# Nanobody edits against a bacterial nitroreductase domain-containing protein

The site on this bacterial nitroreductase domain-containing protein posed a problem of mixed chemistry. Its helices and loops set phenylalanine, leucine and methionine among lysines and glutamates, so a binder had to cover greasy surface while accommodating charges that prefer water.

Target sequence: MNVWDAIETRKSYRVFKKDPVPKNLIKRILTAGGKAPSSANMQPWEFVVVAGQKRDELSQMMLKSFIGQKKGYDILGKNSFFPQELLDRRKKFFEDVFKKLSEHNESPMKYVMEGSLRFYDAPIMILVFIDKRIAKRFLFDIGASVQNVVLAAQSEGLGSHLLGLVLKYQETAKKMLQVPEEKEMVIGMCLGYPDMDNPINDFTPGRADLNQFVKWIGI

Starting nanobody: QVQLVESGGRLVQTGGSLRLSCAASGDTFDIVDVGWFRQAPGKEREFVAAINFIYPFTYYADSVAGRFTISRDNAKNTVALQMNSLKPEDTAIYYCAADGYSSGTGKYAYWGQGTQVTVSS

Predicted starting complex, target first:
């Protein structure tokens, strides 16, 4: 698969097969993450790969802490100061995802929130860290590395989904996985073989037109 | 525990309008989403429309988009389905369903008994 095919076909999957992912395949994908550029070649990314019973234990603890907490569902209220155009994109996205889920008999808000904390039942959980002493501008380097991992996974027939809600439980995760206190979680990710027979995975979000995010100067 | 009771189903002519109501009682503060589903004779139950109780999100099946409007009356703990431009294929039992913070499965956990809508040609 060429890079353009991986970029064009990549999406966030919400239903995964239980089939194990070979460790050598995970190593190849994470090697692609190590090839990303970084400021002064500092390579600030750190990946913790979790599978098997430890993956299930951590996911269950996060989910148990979440269920029944009404405040956890109020994600839009935290960002009411964002530019309206970005909030409109988010509203459109959630309405489209919710429609897809309700059409297939899923309660949408709970499916998305609880599914994120179950890592959508994917066999591989990946937690991405940076040392918290490093300035926030280096989060760009983390993003470059993570996107390399996502595209390499796509090219190998794997699927992934980047997960922000898991950050609320990073202290529990660090204790369980023995990750040092100076490390800050940047993003969670699930990895596995997507269940393409499940119509929930047929969802592809819309994208803004180029002229909405590009301004040309001298060209 | 949430209890749901639908009302307003009746016989109407093609092109007519009808308003269904879903009254919620019990632990109504537990509700996250309310949806309308329908089942025609010999067919599987299908999604019609839903409203989120946390955010002002409303969404509709393609077959009813533009004809049906879902709304919420906070003062009465009710959800309404306004059905316009009715067609014979809209004939079904209409069910109100809800899911709550404590139900745990990501499925609609609470269902009403249904109300019959019949659209004559």
């Amino acid at each position: 698969m060429n890079v353009w095919d991986a970029i064009e076909t990549r999406k966030s999957y919400r239903v995964f097969k239980k089939d194990p992912v070979p460790k050598n395949l995970i190593k190849r994908i994470l090697t692609a993450g190590g090839k990303a550029p970084s400021s002064a070649n500092m390579q600030p990314w750190e990946f913790v790969v979790v599978a098997g019973q430890k993956r299930d234990e951590l996911s269950q603890m996060m989910l148990k802490s979440f269920i029944g907490q009404k405040k956890g569902y109020d994600i839009l209220g935290k960002n009411s100061f964002f530019p309206q155009e970005l909030l409109d994109r988010r509203k459109k996205f959630f309405e489209d995802v919710f429609k897809k889920l309700s059409e297939h008999n899923e309660s949408p808000m709970k499916y998305v929130m609880e599914g994120s904390l179950r890592f959508y039942d994917a066999p591989i959980m990946i937690l991405v860290f940076i040392d918290k002493r490093i300035a926030k501008r280096f989060l760009f380097d983390i993003g470059a590395s993570v996107q390399n991992v996502v595209l390499a996974a796509q090219s190998e027939g794997l699927g992934s989904h980047l997960l922000g809600l898991v950050l609320k439980y990073q202290e529990t995760a660090k204790k369980m996985l023995q990750v040092p206190e100076e490390k800050e979680m940047v993003i969670g990710m699930c990895l596995g073989y997507p269940d393409m027979d499940n119509p929930i995975n047929d969802f592809t979000p819309g994208r803004a037109d180029l002229n909405q995010f590009v301004k040309w100067i001298g060209i | 525990q949430v209890q749901l009771v639908e009302s307003g189903g009746r016989l109407v002519q093609t092109g007519g309008s009808l308003r269904l109501s879903c009254a919620a009682s019990g632990d109504t503060f537990d509700i996250v989403d309310v949806g309308w589903f329908r089942q025609a004779p010999g067919k599987e139950r299908e999604f019609v429309a839903a409203i989120n109780f946390i955010y002002p999100f409303t969404y509709y099946a393609d077959s009813v988009a533009g004809r049906f409007t879902i709304s919420r009356d906070n003062a009465k703990n009710t959800v309404a389905l306004q059905m316009n431009s009715l067609k014979p294929e809209d004939t079904a039992i209409y069910y109100c369903a809800a899911d709550g913070y404590s139900s745990g499965t990501g499925k609609y956990a609470y269902w009403g008994q249904g109300t019959q809508v019949t659209v004559s040609s």

Every structure and outcome here was computed, and none was measured in a laboratory. Residues are numbered sequentially along each chain, not by an antibody scheme. Each round was compared with the current lead, initially the starting nanobody, and only improvements were carried forward.

## Round 1: p.Tyr59Asn + p.Tyr108Asn

Predicted affinity fell with p.Tyr59Asn + p.Tyr108Asn. Tyr59 in CDR2 had rested against target Phe98, Lys99 and Pro108, while Tyr108 in CDR3 had hydrogen-bonded to target Ser102 and covered Glu106 and Ser107. The variant could not be placed reliably, but asparagine probably replaced too little ring surface at one or both positions.

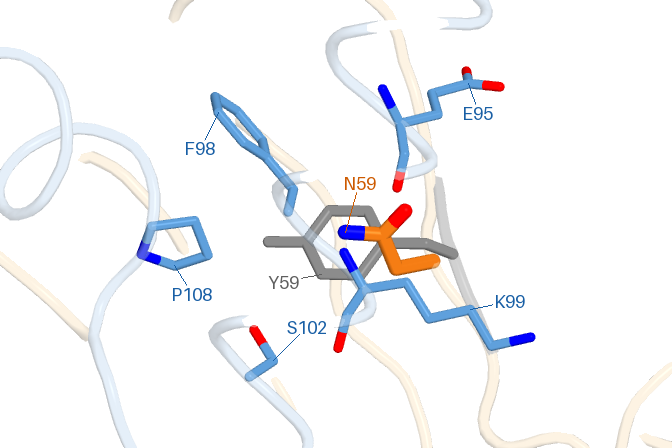
The p.Tyr59Asn edit, overlaid on the earlier pose near target Phe98, Lys99 and Pro108, with the old side chain gray, the new one orange and target residues blue. In every panel, a dashed line is a polar contact in that particular model; the text goes by what most predictions agree on, which may be fewer bonds.

## Round 2: p.Tyr101Trp

The p.Tyr101Trp variant was predicted to bind more tightly and became the current lead. In CDR3, tyrosine had lain against target Lys70 and Tyr73, whereas tryptophan met Phe66, Lys71, Met109 and Lys110. Its larger ring plausibly covered this partly hydrophobic patch better. Elsewhere, binder Asp33 gained contact with target Pro108, and binder Tyr55 stopped packing against target Asp74.

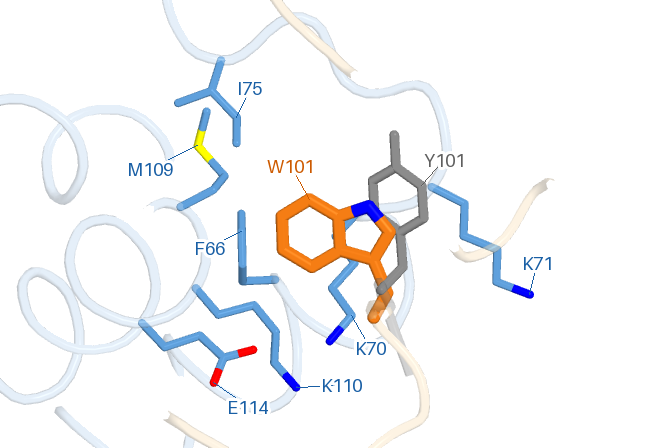
The p.Tyr101Trp edit among target Phe66, Lys70, Lys71, Met109 and Lys110.

## Round 3: p.Ser102Lys

With p.Ser102Lys, predicted affinity held about level. The CDR3 serine had only grazed target Lys71, and lysine found no lasting partner, suggesting a peripheral position. Binder Asn52 picked up target Phe98, while binder Trp101 lost target Lys71.

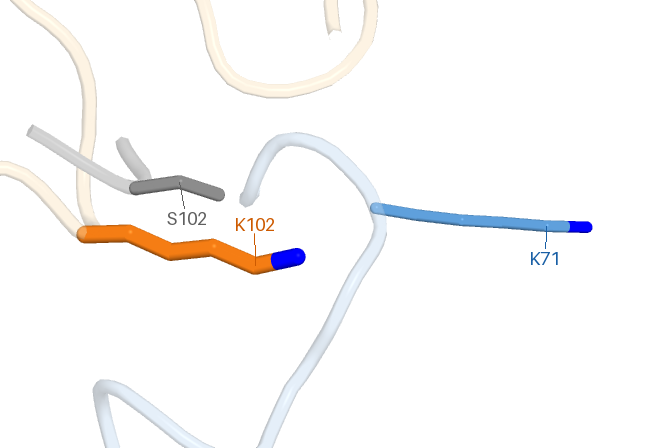
The p.Ser102Lys edit beside target Lys71.

## Round 4: p.Thr105Val + p.Gly106Ser

The pair p.Thr105Val + p.Gly106Ser underperformed badly in silico. In CDR3, Thr105 had brushed target Lys110, Glu114 and Arg118, and Gly106 had shared a backbone-to-backbone hydrogen bond with target Ser107. No dependable complex emerged. Serine may have disturbed a backbone shape suited to glycine, though the lost threonine hydroxyl could also have mattered.

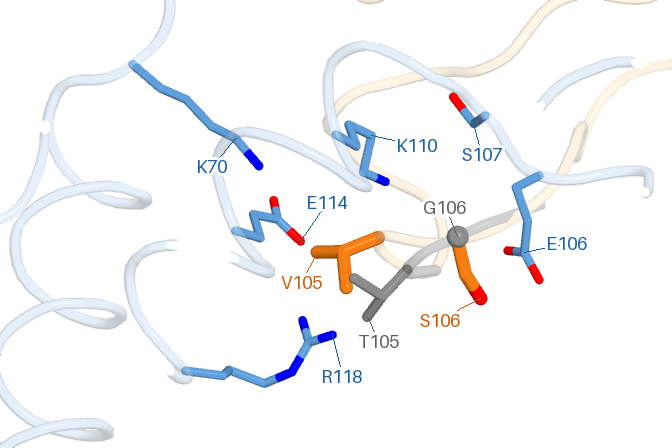
The p.Thr105Val + p.Gly106Ser edits, overlaid on the earlier pose near target Ser107, Lys110 and Glu114.

## Round 5: p.Tyr59Asn

On its own, p.Tyr59Asn was expected to give a much weaker binder. The tyrosine had spanned target Glu95, Phe98, Lys99 and Pro108, a reach that short, polar asparagine presumably lacked, although its placement was uncertain. Because the current lead had changed since round 1, the larger drop did not show that p.Tyr108Asn had helped.

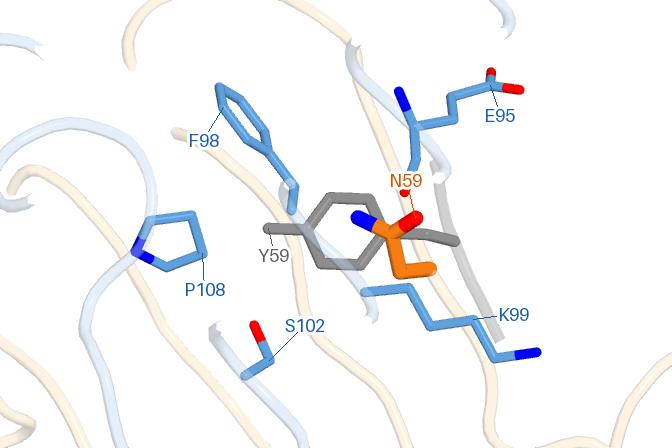
The p.Tyr59Asn edit facing target Glu95, Phe98, Lys99 and Pro108.

## Round 6: p.Gly100Glu

Predicted affinity fell steeply with p.Gly100Glu. The backbone of this CDR3 glycine had hydrogen-bonded to target Lys110. Glutamate can pair with lysine, but no trustworthy arrangement was found, perhaps because a side chain crowded or reshaped the loop.

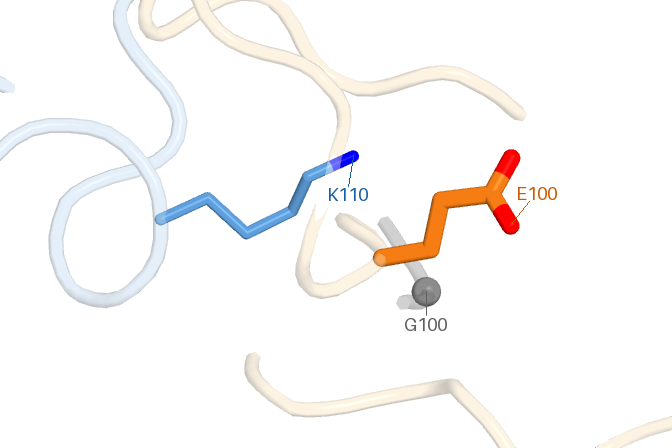
The p.Gly100Glu edit, overlaid on the earlier pose beside target Lys110.

## Round 7: p.Ile54Lys

The p.Ile54Lys variant performed about equally in silico and was not kept. Isoleucine in CDR2 had made only glancing contact with target Met109. Lysine hydrogen-bonded to the backbone of target Tyr73 and leaned on Asp74, while binder Trp101 traded target Lys71 for Met113. The cost of taking a charge out of water may have offset the new contacts.

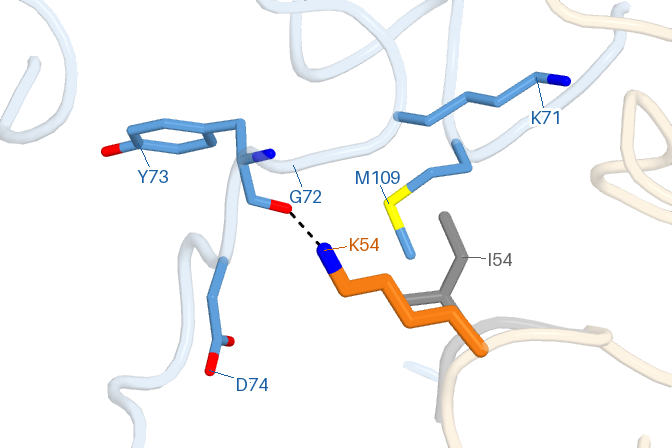
The p.Ile54Lys edit near target Tyr73, Asp74 and Met109.

## Round 8: p.Asp99Glu

After p.Asp99Glu, the nanobody was predicted to bind far more weakly. Asp99 in CDR3 had nestled against target Ser107, hydrogen-bonding to it and forming a salt bridge with Lys110. The variant's geometry was unresolved, but since glutamate kept the charge, its extra length was the likely problem.

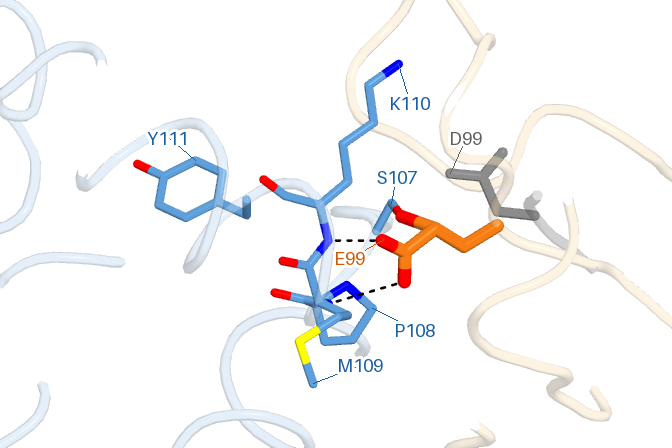
The p.Asp99Glu edit beside target Ser107 and Lys110.

## Round 9: p.Phe57Ala

The p.Phe57Ala edit caused a large fall in predicted affinity. This CDR2 ring had sat among target Leu76, Lys91, Phe94, Glu95 and Phe98. Alanine yielded no convincing complex, and its methyl group probably left that largely hydrophobic patch unfilled.

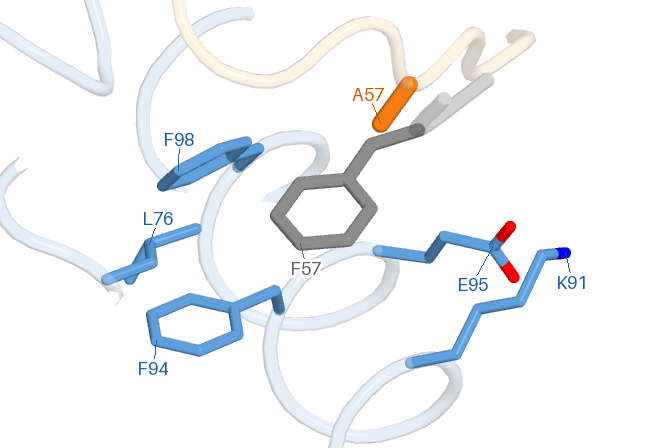
The p.Phe57Ala edit among target Leu76, Phe94 and Phe98.

## Round 10: p.Tyr59Met + p.Gly104Trp

A much weaker binder was expected from p.Tyr59Met + p.Gly104Trp. Binder Tyr59 had covered the patch around target Phe98 and Pro108, and the backbone of Gly104 in CDR3 had hydrogen-bonded to target Lys110. Without a reliable structure, both the lost ring and the added loop bulk remained possible causes.

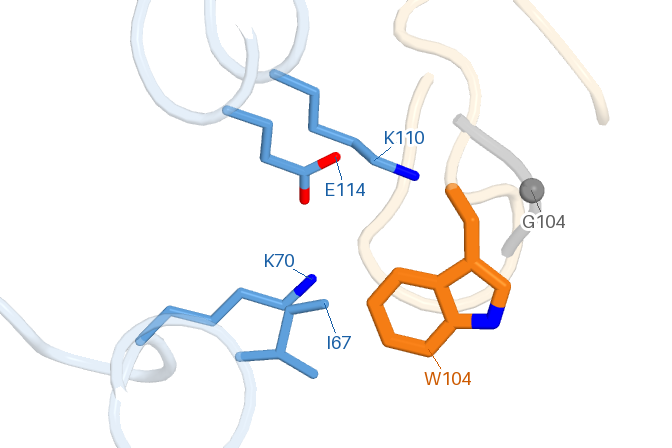
The p.Gly104Trp edit, overlaid on the earlier pose near target Lys70, Lys110 and Glu114.

## Round 11: p.Phe57Arg + p.Gly104Ala

In silico, p.Phe57Arg + p.Gly104Ala underperformed by a wide margin, leaving the binding mode unclear. Arginine put a charge where phenylalanine had met target Leu76, Phe94 and Phe98, close to the like-charged Lys91. Alanine may also have upset the glycine's backbone bond to target Lys110, and the two effects could not be separated.

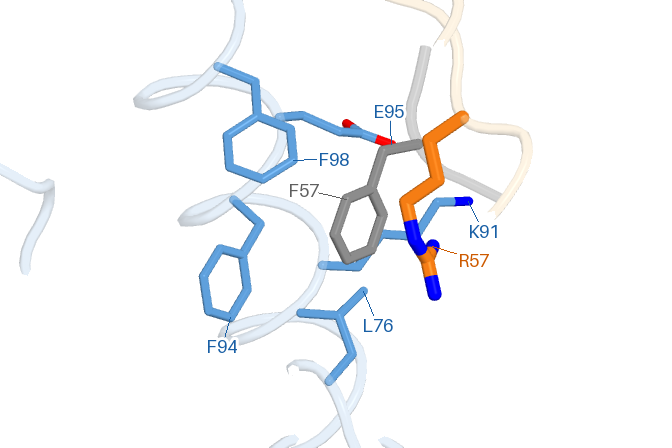
The p.Phe57Arg edit among target Leu76, Lys91, Phe94 and Phe98.

## Round 12: p.Asn52Asp + p.Trp101Gly

The p.Asn52Asp + p.Trp101Gly variant was predicted to bind more weakly. Asn52 in CDR2 had skimmed target Phe98 and Met109, while binder Trp101 had covered target Phe66, Lys71, Met109 and Lys110. New contacts could not be assigned. Removing the indole, adding charge beside nonpolar residues, or both could have been responsible.

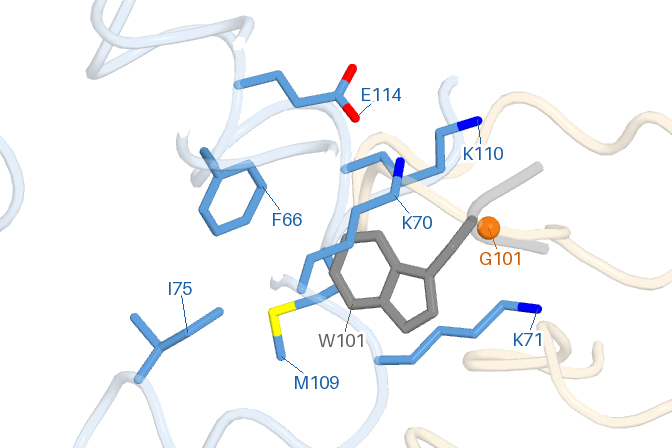
The p.Trp101Gly edit, overlaid on the earlier pose near target Phe66, Met109 and Lys110.

## Round 13: p.Asp99Ser

Predicted affinity rose with p.Asp99Ser, which joined Trp101 in the current lead. Serine kept the hydrogen bond to target Ser107 but gave up aspartate's packing there and its salt bridge with Lys110. Together with round 8, this suggested that a compact polar group mattered more here than charge.

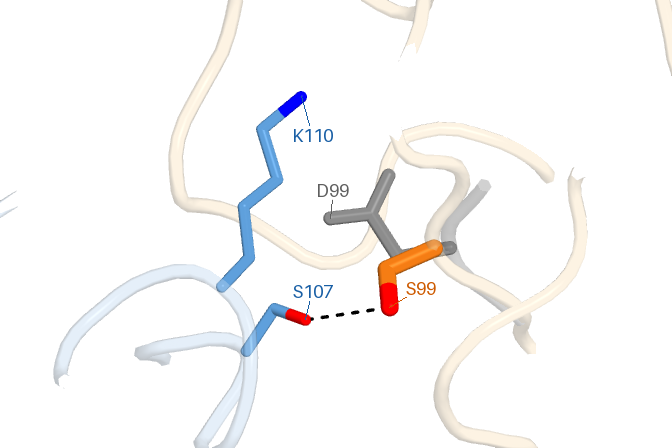
The p.Asp99Ser edit beside target Ser107 and Lys110.

## Round 14: p.Asp30Gly

The p.Asp30Gly variant underperformed in silico. Neither residue at this CDR1 position had a persistent target contact, and binder Tyr55 regained its packing against target Asp74. The contacts did not explain the decline.

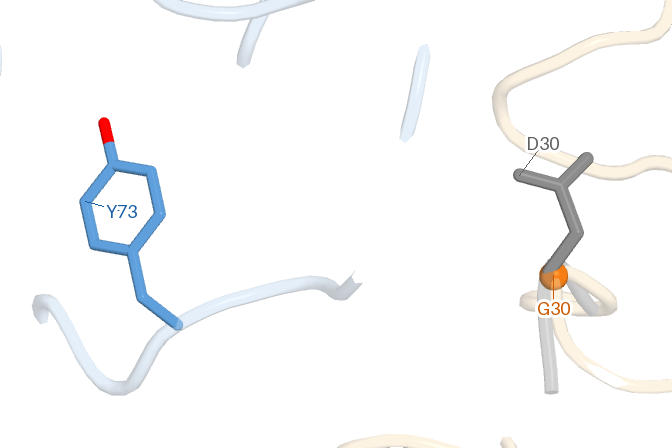
The p.Asp30Gly edit shown with target Tyr73.

## Round 15: p.Phe29Asp + p.Ser102Lys

The p.Phe29Asp + p.Ser102Lys variant was expected to be a stronger binder, and both edits were kept. Neither position, in CDR1 and CDR3 respectively, engaged the target consistently before or after, so contacts offered no explanation. The neutral result of round 3 hinted at a role for p.Phe29Asp, but that edit was never tried alone.

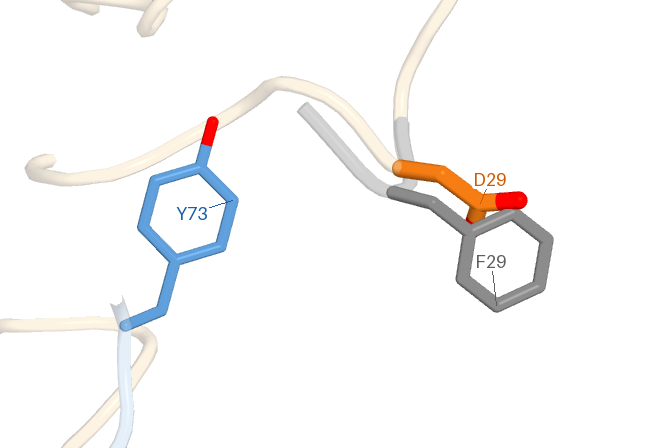
The p.Phe29Asp edit shown with target Tyr73.

## Round 16: p.Tyr59Ile + p.Ser99Leu

With p.Tyr59Ile + p.Ser99Leu, predicted affinity fell sharply. The edits removed the ring lying against target Phe98 and Pro108 and the hydroxyl bonded to target Ser107. No credible fit was obtained, but the result agreed with the apparent preferences for tyrosine at binder position 59 and a small polar residue at 99.

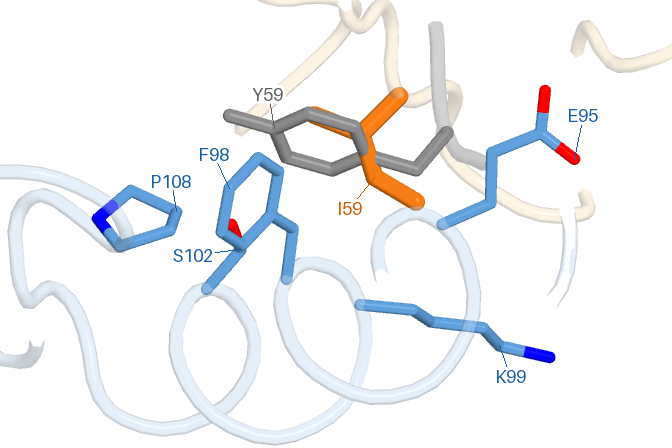
The p.Tyr59Ile edit facing target Glu95, Phe98, Lys99 and Pro108.

## Combined edits: p.Phe29Asp + p.Asp99Ser + p.Tyr101Trp + p.Ser102Lys

The round 15 design was the best overall. It was predicted to bind far more tightly than the starting nanobody, with moderate confidence in its modelled interface.

Final sequence: QVQLVESGGRLVQTGGSLRLSCAASGDTDDIVDVGWFRQAPGKEREFVAAINFIYPFTYYADSVAGRFTISRDNAKNTVALQMNSLKPEDTAIYYCAASGWKSGTGKYAYWGQGTQVTVSS

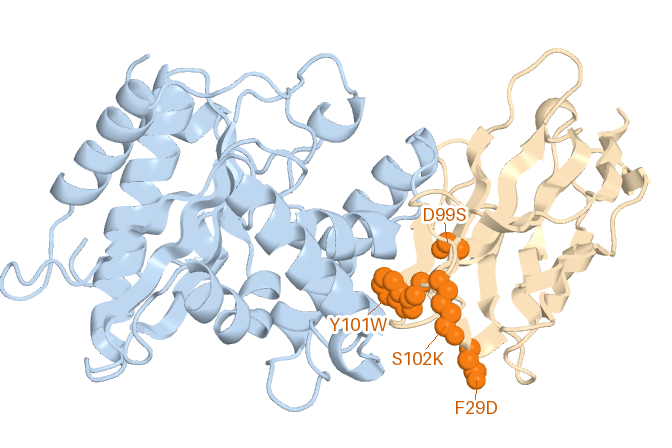
The whole final complex, with the target pale blue, the binder pale orange and side chains differing from the start as orange spheres.

The predictions favored aromatic rings on the target's nonpolar patches: binder Phe57 against target Leu76, Phe94 and Phe98, binder Tyr59 against target Phe98 and Pro108, and binder Trp101 against target Phe66, Met109 and Met113. They also favored a small hydrogen-bonding residue at binder position 99, with the CDR3 backbone bonded to target Ser107 and Lys110. Binder Tyr55 and Tyr108 added packing and hydrogen bonds, and binder Asp62 and Lys107 formed salt bridges with target Lys99 and Glu106 respectively, though none was tested alone.

On the binder, lysine was tolerated at positions 54 and 102. The predictions disfavored removing the rings at 57 or 59, lengthening residue 99 and swapping Asp30 for glycine. They also disfavored every variant that replaced Gly100, Gly104 or Gly106, although only Gly100 was examined in isolation.